# Substitutions in a minibinder against a Pseudomonadota thioesterase

The target is a thioesterase superfamily protein from Pseudomonadota, or possibly one domain of it.

Target sequence: MENRKHIHTTRIAMRWGDMDALGHVNNTVYFRYMEQARIEWLLQIGSDFDSRHGPVLVNAQCSFLRQLKYPCEVEVKSYIGAVGRSSFEASYEIRRADLPEVVFAEGTAKIVWVDFDLEKSIPLPEDLRQLLTNPAPVA

Starting binder: MSELEKIAEEALKEMDNSKSEEEAFEAMQKGMEKLYEEYDGSELAGDDDYEVEFFDNLLKLIFKFRRIVQ

Backbone model:
């Protein structure tokens, strides 16, 4: 992922219920952490989506490198990769906030901008395209 | 009827015939994998009109599933 840009970092307090009966975070929960990071960033930048136009996840994957256990503050670093006409690729590194040098999971997502009434893809809004290609530095 | 449309129509039919949300999800996933394989293997990959067709067929499956789980 050589040309990706770090755009956002999200902190999530893990809940006890995020773990399954085996005492580790359930694999499906990692996707929820990445979703939270994605939505938080879109809302923060003032993305213009509503009940008619907005993002749809069309692909997601996650590599589970190390198990997470409660208690934990989860850190999700969000990156932007390729930007298309109607779509963009995001990637994520999931870490513990107290172990920032260790990556616990890595994920990817492909997001498509959609007209929900037509159920068809539409071009990315121009202001979003500019932010995706020229993101503000992460503090 | 394009090959992308044929793949999507087959997946939609399998979703209609599903007996559970889990079966419908599996049918959608299989259809999406076939759509990605067809798109990535095509000489038209990267062409704007073909990419629109590809995403629109993916969206047919995704929105079908959303209606099933509502």
């Amino acid at each position: 992922m050589e040309n990706r840009k770090h755009i956002h970092t999200t902190r999530i307090a893990m809940r006890w219920g995020d773990m399954d009966a085996l005492g580790h975070v359930n694999n499906t929960v990692y996707f929820r952490y990445m979703e939270q990071a994605r939505i938080e960033w879109l809302l923060q930048i003032g993305s213009d989506f509503d009940s008619r136009h907005g993002p749809v996840l069309v692909n997601a994957q996650c590599s589970f490198l190390r198990q997470l256990k409660y208690p934990c503050e989860v850190e999700v670093k969000s990156y932007i990769g390729a930007v298309g006409r109607s779509s963009f690729e995001a990637s994520y590194e999931i870490r513990r906030a107290d172990l920032p040098e260790v990556v616990f999971a890595e994920g990817t997502a492909k997001i498509v901008w959609v007209d929900f009434d037509l159920e068809k893809s539409i071009p990315l809004p121009e202001d979003l395209r500019q932010l995706l290609t020229n993101p503000a530095p992460v503090a | 009827m394009s090959e992308l449309e044929k793949i999507a129509e087959e997946a939609l039919k399998e979703m209609d015939n599903s007996k559970s949300e889990e079966e419908a999800f599996e049918a959608m996933q299989k259809g999406m994998e076939k759509l990605y394989e067809e798109y990535d293997g095509s000489e038209l990959a990267g062409d704007d009109d073909y990419e629109v067709e590809f995403f629109d067929n993916l969206l047919k499956l995704i929105f079908k599933f959303r209606r099933i789980v509502q």

All structures and binding outcomes here are computed predictions rather than measurements.

## Trial 1

F55→Y and R67→Q both fall in the binder's third helix, where F55 rests against target S87, K110 and V112, and R67 forms a salt bridge with target E119. The predicted effect on binding is strongly negative, and the starting design remains the parent sequence.

Y55 hydrogen-bonds to S87 and K110, while Q67 makes no lasting contact. The lost charge pair may contribute, as may a poor fit for the added hydroxyl.

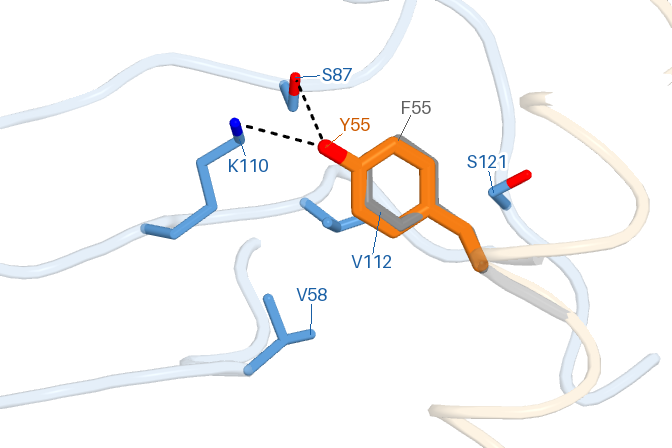
F55→Y near target S87, K110 and V112, with the old side chain gray, the new one orange and target residues blue. Throughout, dashed lines are the polar contacts of just the one model drawn; some don't hold up in repeat predictions, and the text doesn't count them.

## Trial 2

Y36→N replaces a helix 2 ring lying against target N59. D56→N neutralizes a helix 3 aspartate that pairs with target K120 and hydrogen-bonds to S121. Together they yield a binder predicted to grip the target more firmly, and it becomes the parent sequence.

N36 only grazes N59. N56 gives up the salt bridge but still lies against K120 and bonds to the backbone and side chain of S121. The contacts do not explain the gain.

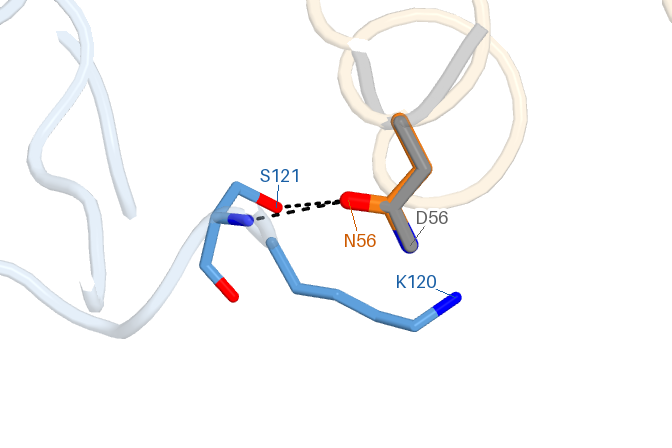
D56→N beside target K120 and S121.

## Trial 3

L58→S shrinks a binder leucine that brushes target V58, and F63→W enlarges a ring seated against target V114, F116 and E119. With both included, the binder is expected to fall far short of the parent sequence, so neither is kept.

The variant has no reliably modelled placement on the target. The indole may be too bulky, or serine may weaken helix 3.

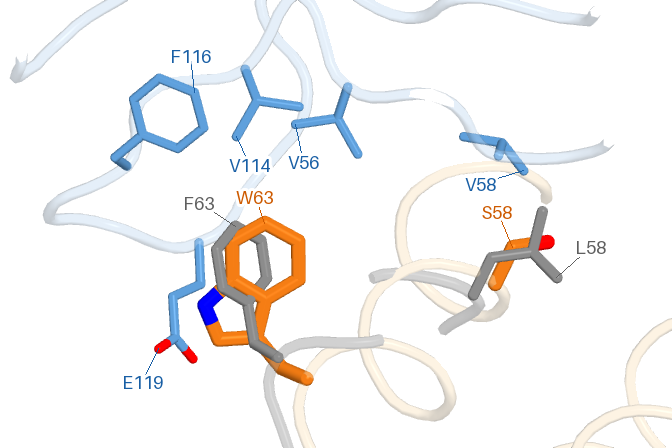
F63→W and L58→S, with target V56, V58, V114, F116 and E119.

## Trial 4

N36→K, L58→M and R66→I alter three lightly engaged binder residues, which skim target N59, V58, and the V56/F116 pair respectively. The variant is predicted to bind less avidly than the parent sequence and is dropped.

M58 still just reaches V58, but K36 and I66 have no steady partner. These small changes in contact point to no single cause.

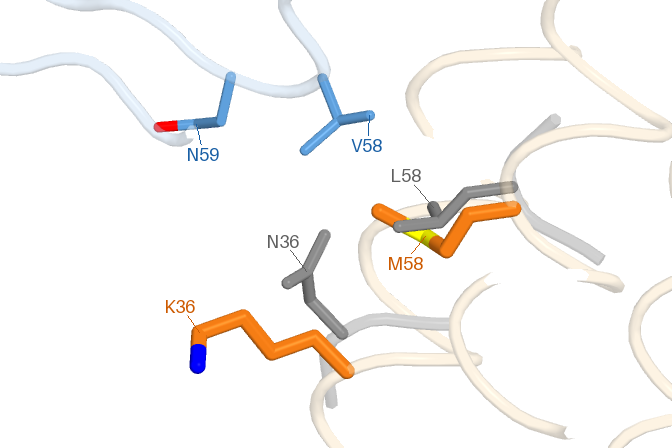
L58→M and N36→K opposite target V58 and N59.

## Trial 5

The substitutions are L59→Y, F63→Y and R66→K. Binder L59 nestles among target V56, V114, K120 and S121, F63 covers V114, F116 and E119, and R66 skims V56 and F116. The computed effect on binding is sharply negative, and the parent sequence stands.

The binder's position on the target becomes uncertain. Two tyrosines plausibly bring too much bulk and polarity to a largely nonpolar patch.

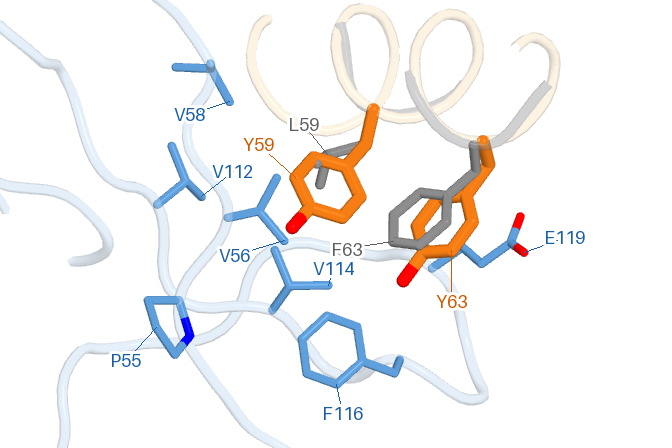
F63→Y and L59→Y laid onto the earlier design's pose, near target V56, V112, V114, F116 and E119.

## Trial 6

M32→K replaces a helix 2 methionine in glancing contact with target V58. It yields a binder predicted to hold on about as firmly as the parent sequence, and is not adopted here.

K32 hydrogen-bonds to the backbone of V58. That bond may only repay the cost of drawing a flexible, charged side chain out of water.

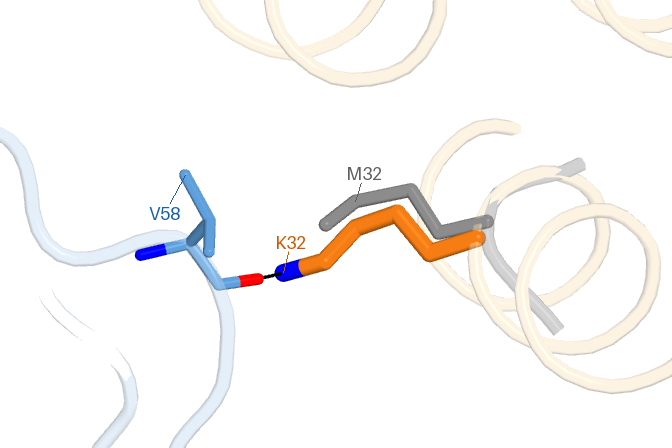
M32→K beside target V58.

## Trial 7

V52→D puts a carboxylate on helix 3, where the valine makes only marginal contact with target R85 and S121. With this substitution, the binder is expected to outbind the parent sequence, which it replaces.

D52 forms a salt bridge with R85 and hydrogen bonds with target S86 and S121. Binder D49 now pairs with R85 too, and D48 makes a backbone hydrogen bond with it. A short acid seems to suit this polar loop and help its neighbors engage.

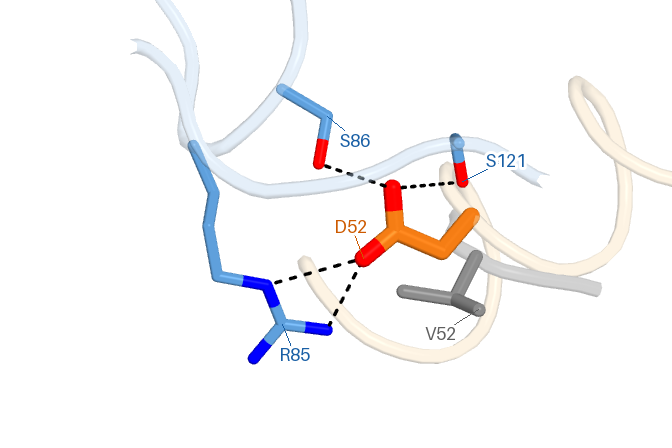
V52→D among target R85, S86 and S121.

## Trial 8

D48→E lengthens a binder acid that lies against target R85 and shares a backbone hydrogen bond with it. The variant is predicted to bind about as well as the parent sequence, so D48 stays.

E48 keeps both contacts and adds a salt bridge. With D49 and D52 already pairing with R85, another charge partner probably adds little.

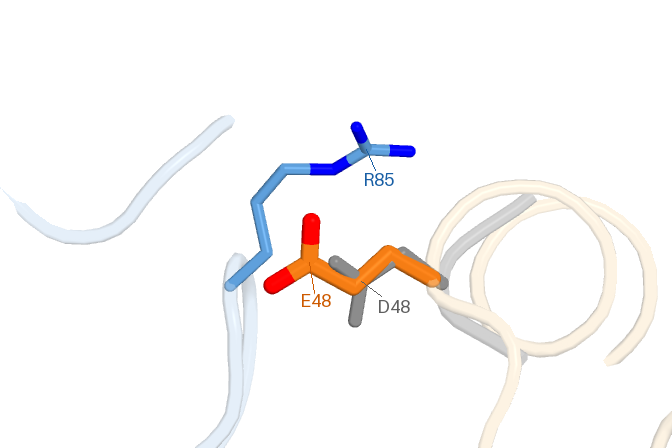
D48→E beside target R85.

## Trial 9

Q29→E changes a helix 2 residue with no stable target contact, and F55→N removes the ring resting on target S87 and V112. The predicted effect on binding is neutral, and the parent sequence is unchanged.

E29 remains unengaged. N55 still touches V112 and hydrogen-bonds to target K110, while binder E51 gains a bond to S87. However, D52 loses target S121 and N56 leaves K120, so gains and losses may cancel.

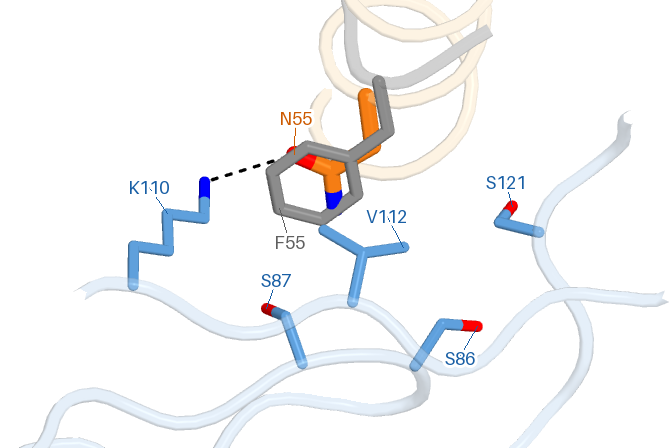
F55→N near target S87, K110 and V112.

## Trial 10

L59→M and I62→L reshape the nonpolar face of helix 3, where L59 contacts target V56, V114, K120 and S121, and I62 sits on target V58. They yield a binder predicted to grip far less firmly, and both are discarded.

M59 retains only V114 and K120, L62 merely brushes V56 and V58, and binder D52 loses its bond to S121. As both replacements are hydrophobic, shape appears to matter here.

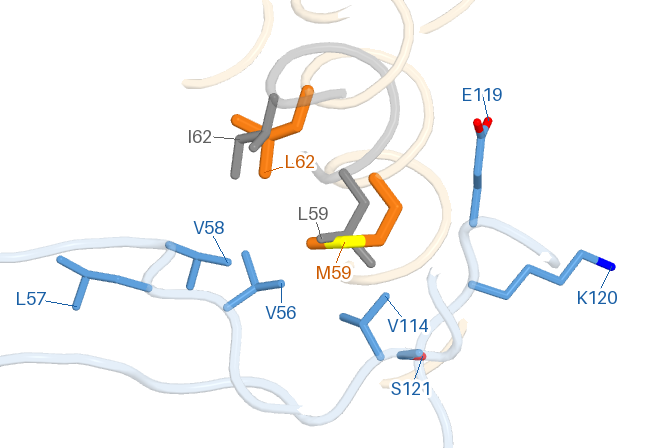
L59→M and I62→L facing target V56, V58, V114, K120 and S121.

## Trial 11

D48→T removes the charge from the binder residue that leans on target R85 and makes a backbone hydrogen bond with it. Carrying this substitution, the binder is expected to underperform the parent sequence, so D48 is retained.

T48 still touches R85, but the backbone bond disappears, as do the bonds from D52 to target S86 and S121. Since glutamate is tolerated, the lost charge or threonine's β-branching may unsettle this end of the helix.

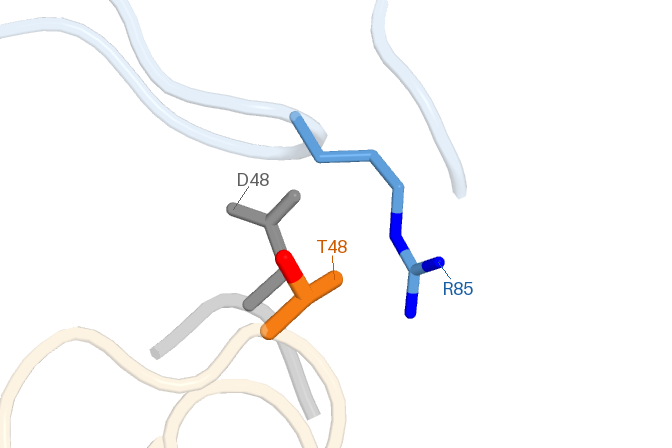
D48→T beside target R85.

## Trial 12

M32→K and F55→N return, joined by F54→L. Binder M32 grazes target V58, F54 has no persistent target contact, and F55 rests on S87 and V112. The variant is predicted to bind more avidly and becomes the parent sequence.

K32 bonds to the V58 backbone, L54 just reaches K110, and N55 bonds to S87 and K110 while touching V112. Binder N36 and E51 gain bonds to target N59 and S87 respectively, although the D52 bond to S121 and the N56 contact with K120 are lost. The earlier variants with K32 or N55 were neutral, so the gain could reflect L54 or the combination.

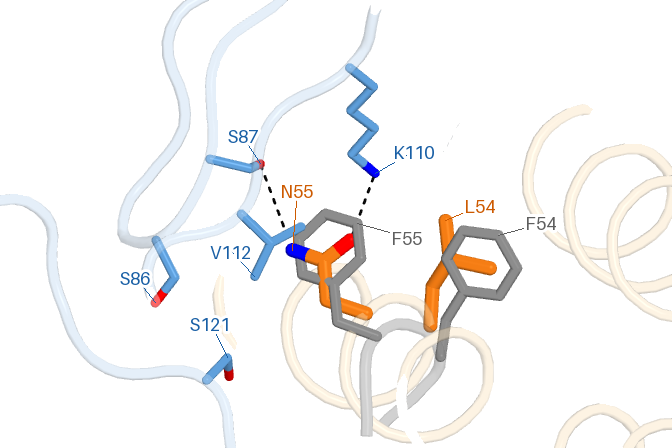
F55→N and F54→L near target S87, K110 and V112.

## Trial 13

E51→R reverses the charge of a binder residue that hydrogen-bonds to target S87 and pairs with K110. R67→Q again replaces the partner of target E119. The modelled effect on binding is negative, and neither is carried forward.

R51 lies against target G84 instead, and Q67 finds no steady contact. Losing two salt bridges is a likely cause, and arginine may be unwelcome near the target's K110 and R85.

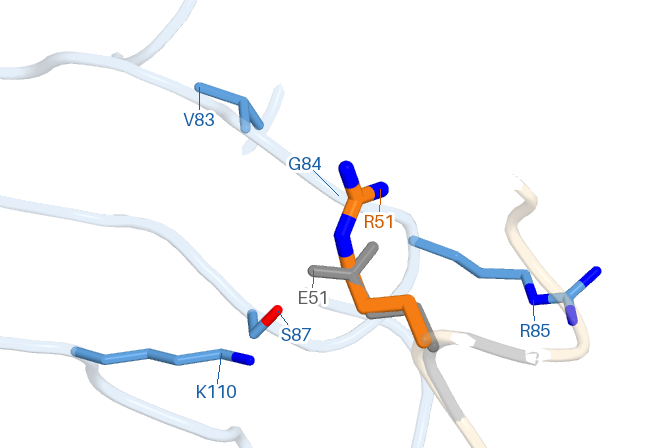
E51→R near target G84, R85, S87 and K110.

## Trial 14

D52→E extends the binder acid that engages target R85 and S86. L59→I moves the branch point of the leucine among target V56, V114, K120 and S121. The pair yields a binder predicted to grip less firmly, so the parent sequence holds.

E52 keeps the salt bridge but loses S86, and I59 trades K120 and S121 for V112. Nearby polar contacts rearrange, and binder N36 loses target N59. Either substitution could be shifting how the binder sits.

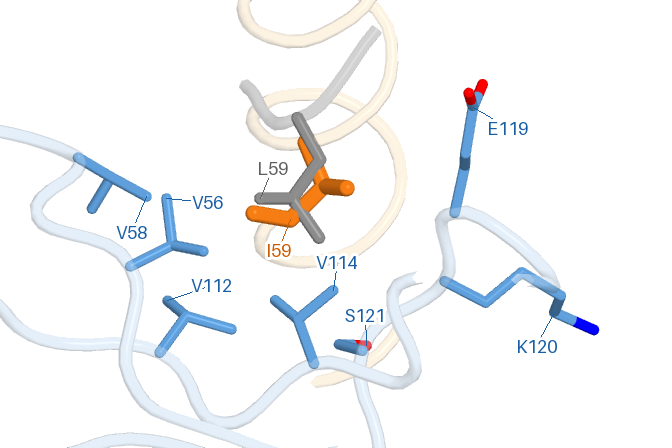
L59→I among target V56, V112, V114, K120 and S121.

## Trial 15

E51→L, L59→I and I62→M all lie on helix 3. E51 engages target S87 and K110, L59 contacts V56, V114, K120 and S121, and I62 covers V56 and V58. With all three included, the binder is expected to trail the parent sequence, and they are set aside.

L51 cannot make the glutamate's polar bonds, while M62 preserves the valine contacts. I59 again gains V112 and loses S121, and binder N56 loses one bond to S121. The missing acid and altered packing are both plausible causes.

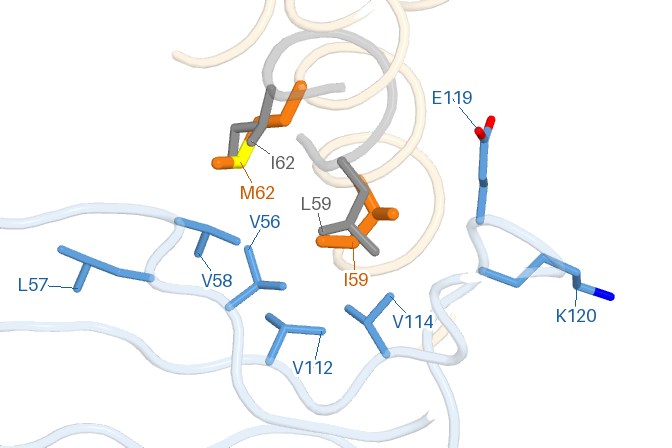
L59→I and I62→M against target V56, V58, V112 and V114.

## Trial 16

N55→F restores the original ring where the binder's asparagine bonds to target S87 and K110 and touches V112. The variant is expected to bind about as well as the parent sequence, and N55 stays.

F55 lies against S86, S87, K110 and V112. Binder D52 regains its bond to S121, while E51 loses its bond to S87. Packing apparently compensates for hydrogen bonding, which suggests N55 is not essential to the gain in trial 12.

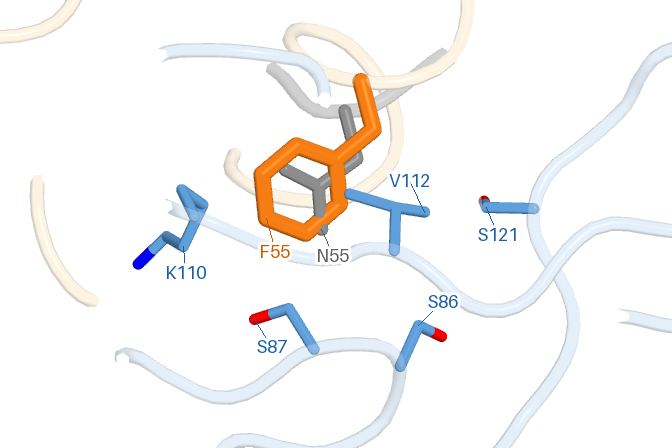
N55→F among target S86, S87, K110 and V112.

## Trial 17

E10→A changes a helix 1 residue with no lasting target contact, and N55→D charges the side chain that meets target S87, K110 and V112. The predicted effect on binding is neutral, and neither is adopted.

A10 remains unengaged. D55 keeps V112 and exchanges its hydrogen bonds for a salt bridge with K110, apparently an even trade.

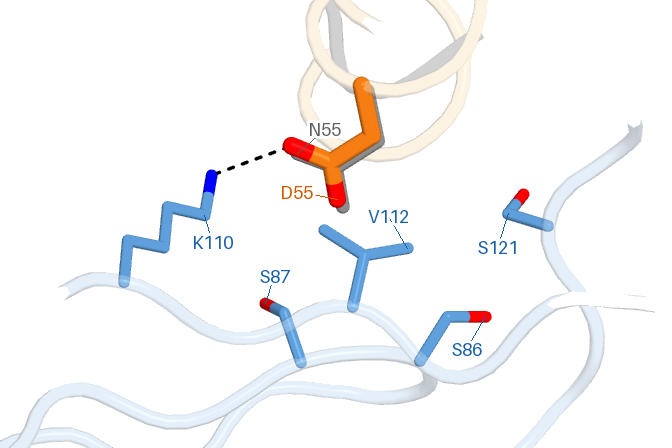
N55→D near target S87, K110 and V112.

## The final design

The best design overall comes from trial 12 and carries M32→K, Y36→N, V52→D, F54→L, F55→N and D56→N. It has a confidently modelled interface and is predicted to bind far better than the starting design.

Final binder: MSELEKIAEEALKEMDNSKSEEEAFEAMQKGKEKLNEEYDGSELAGDDDYEDELNNNLLKLIFKFRRIVQ

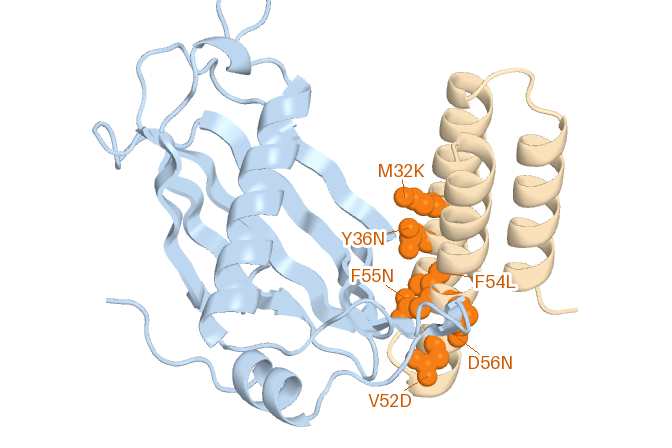
The final complex, with the target pale blue, the binder pale orange and side chains that differ from the start as orange spheres.

## What this target wants

The predictions favor a binder that lays helix 3 across the target's strands, with L59, I62 and F63 covering target V56, V58, V114 and F116. Every variant altering these binder residues fares worse, though always with several substitutions at once. Larger aromatics and even similar hydrophobic replacements look risky.

Toward target R85, S86, S87 and K110, the predictions favor acids at binder positions 48, 49, 51 and 52. D52 is the only substitution shown to give a predicted gain on its own. Position 48 accepts aspartate or glutamate but suffers with threonine, and variants with arginine or leucine at 51 lose ground. At the helix's other end, R67 pairs with target E119 and seems worth keeping.

Binder position 55 is more permissive, with phenylalanine, asparagine and aspartate comparable and tyrosine in doubt. N56 supplies hydrogen bonds to target S121, while K32 and N36 reach the V58 backbone and N59 from helix 2. An extra polar bond does not by itself ensure better predicted binding, so the safer course is to preserve the nonpolar fit and the charge pairs on either side.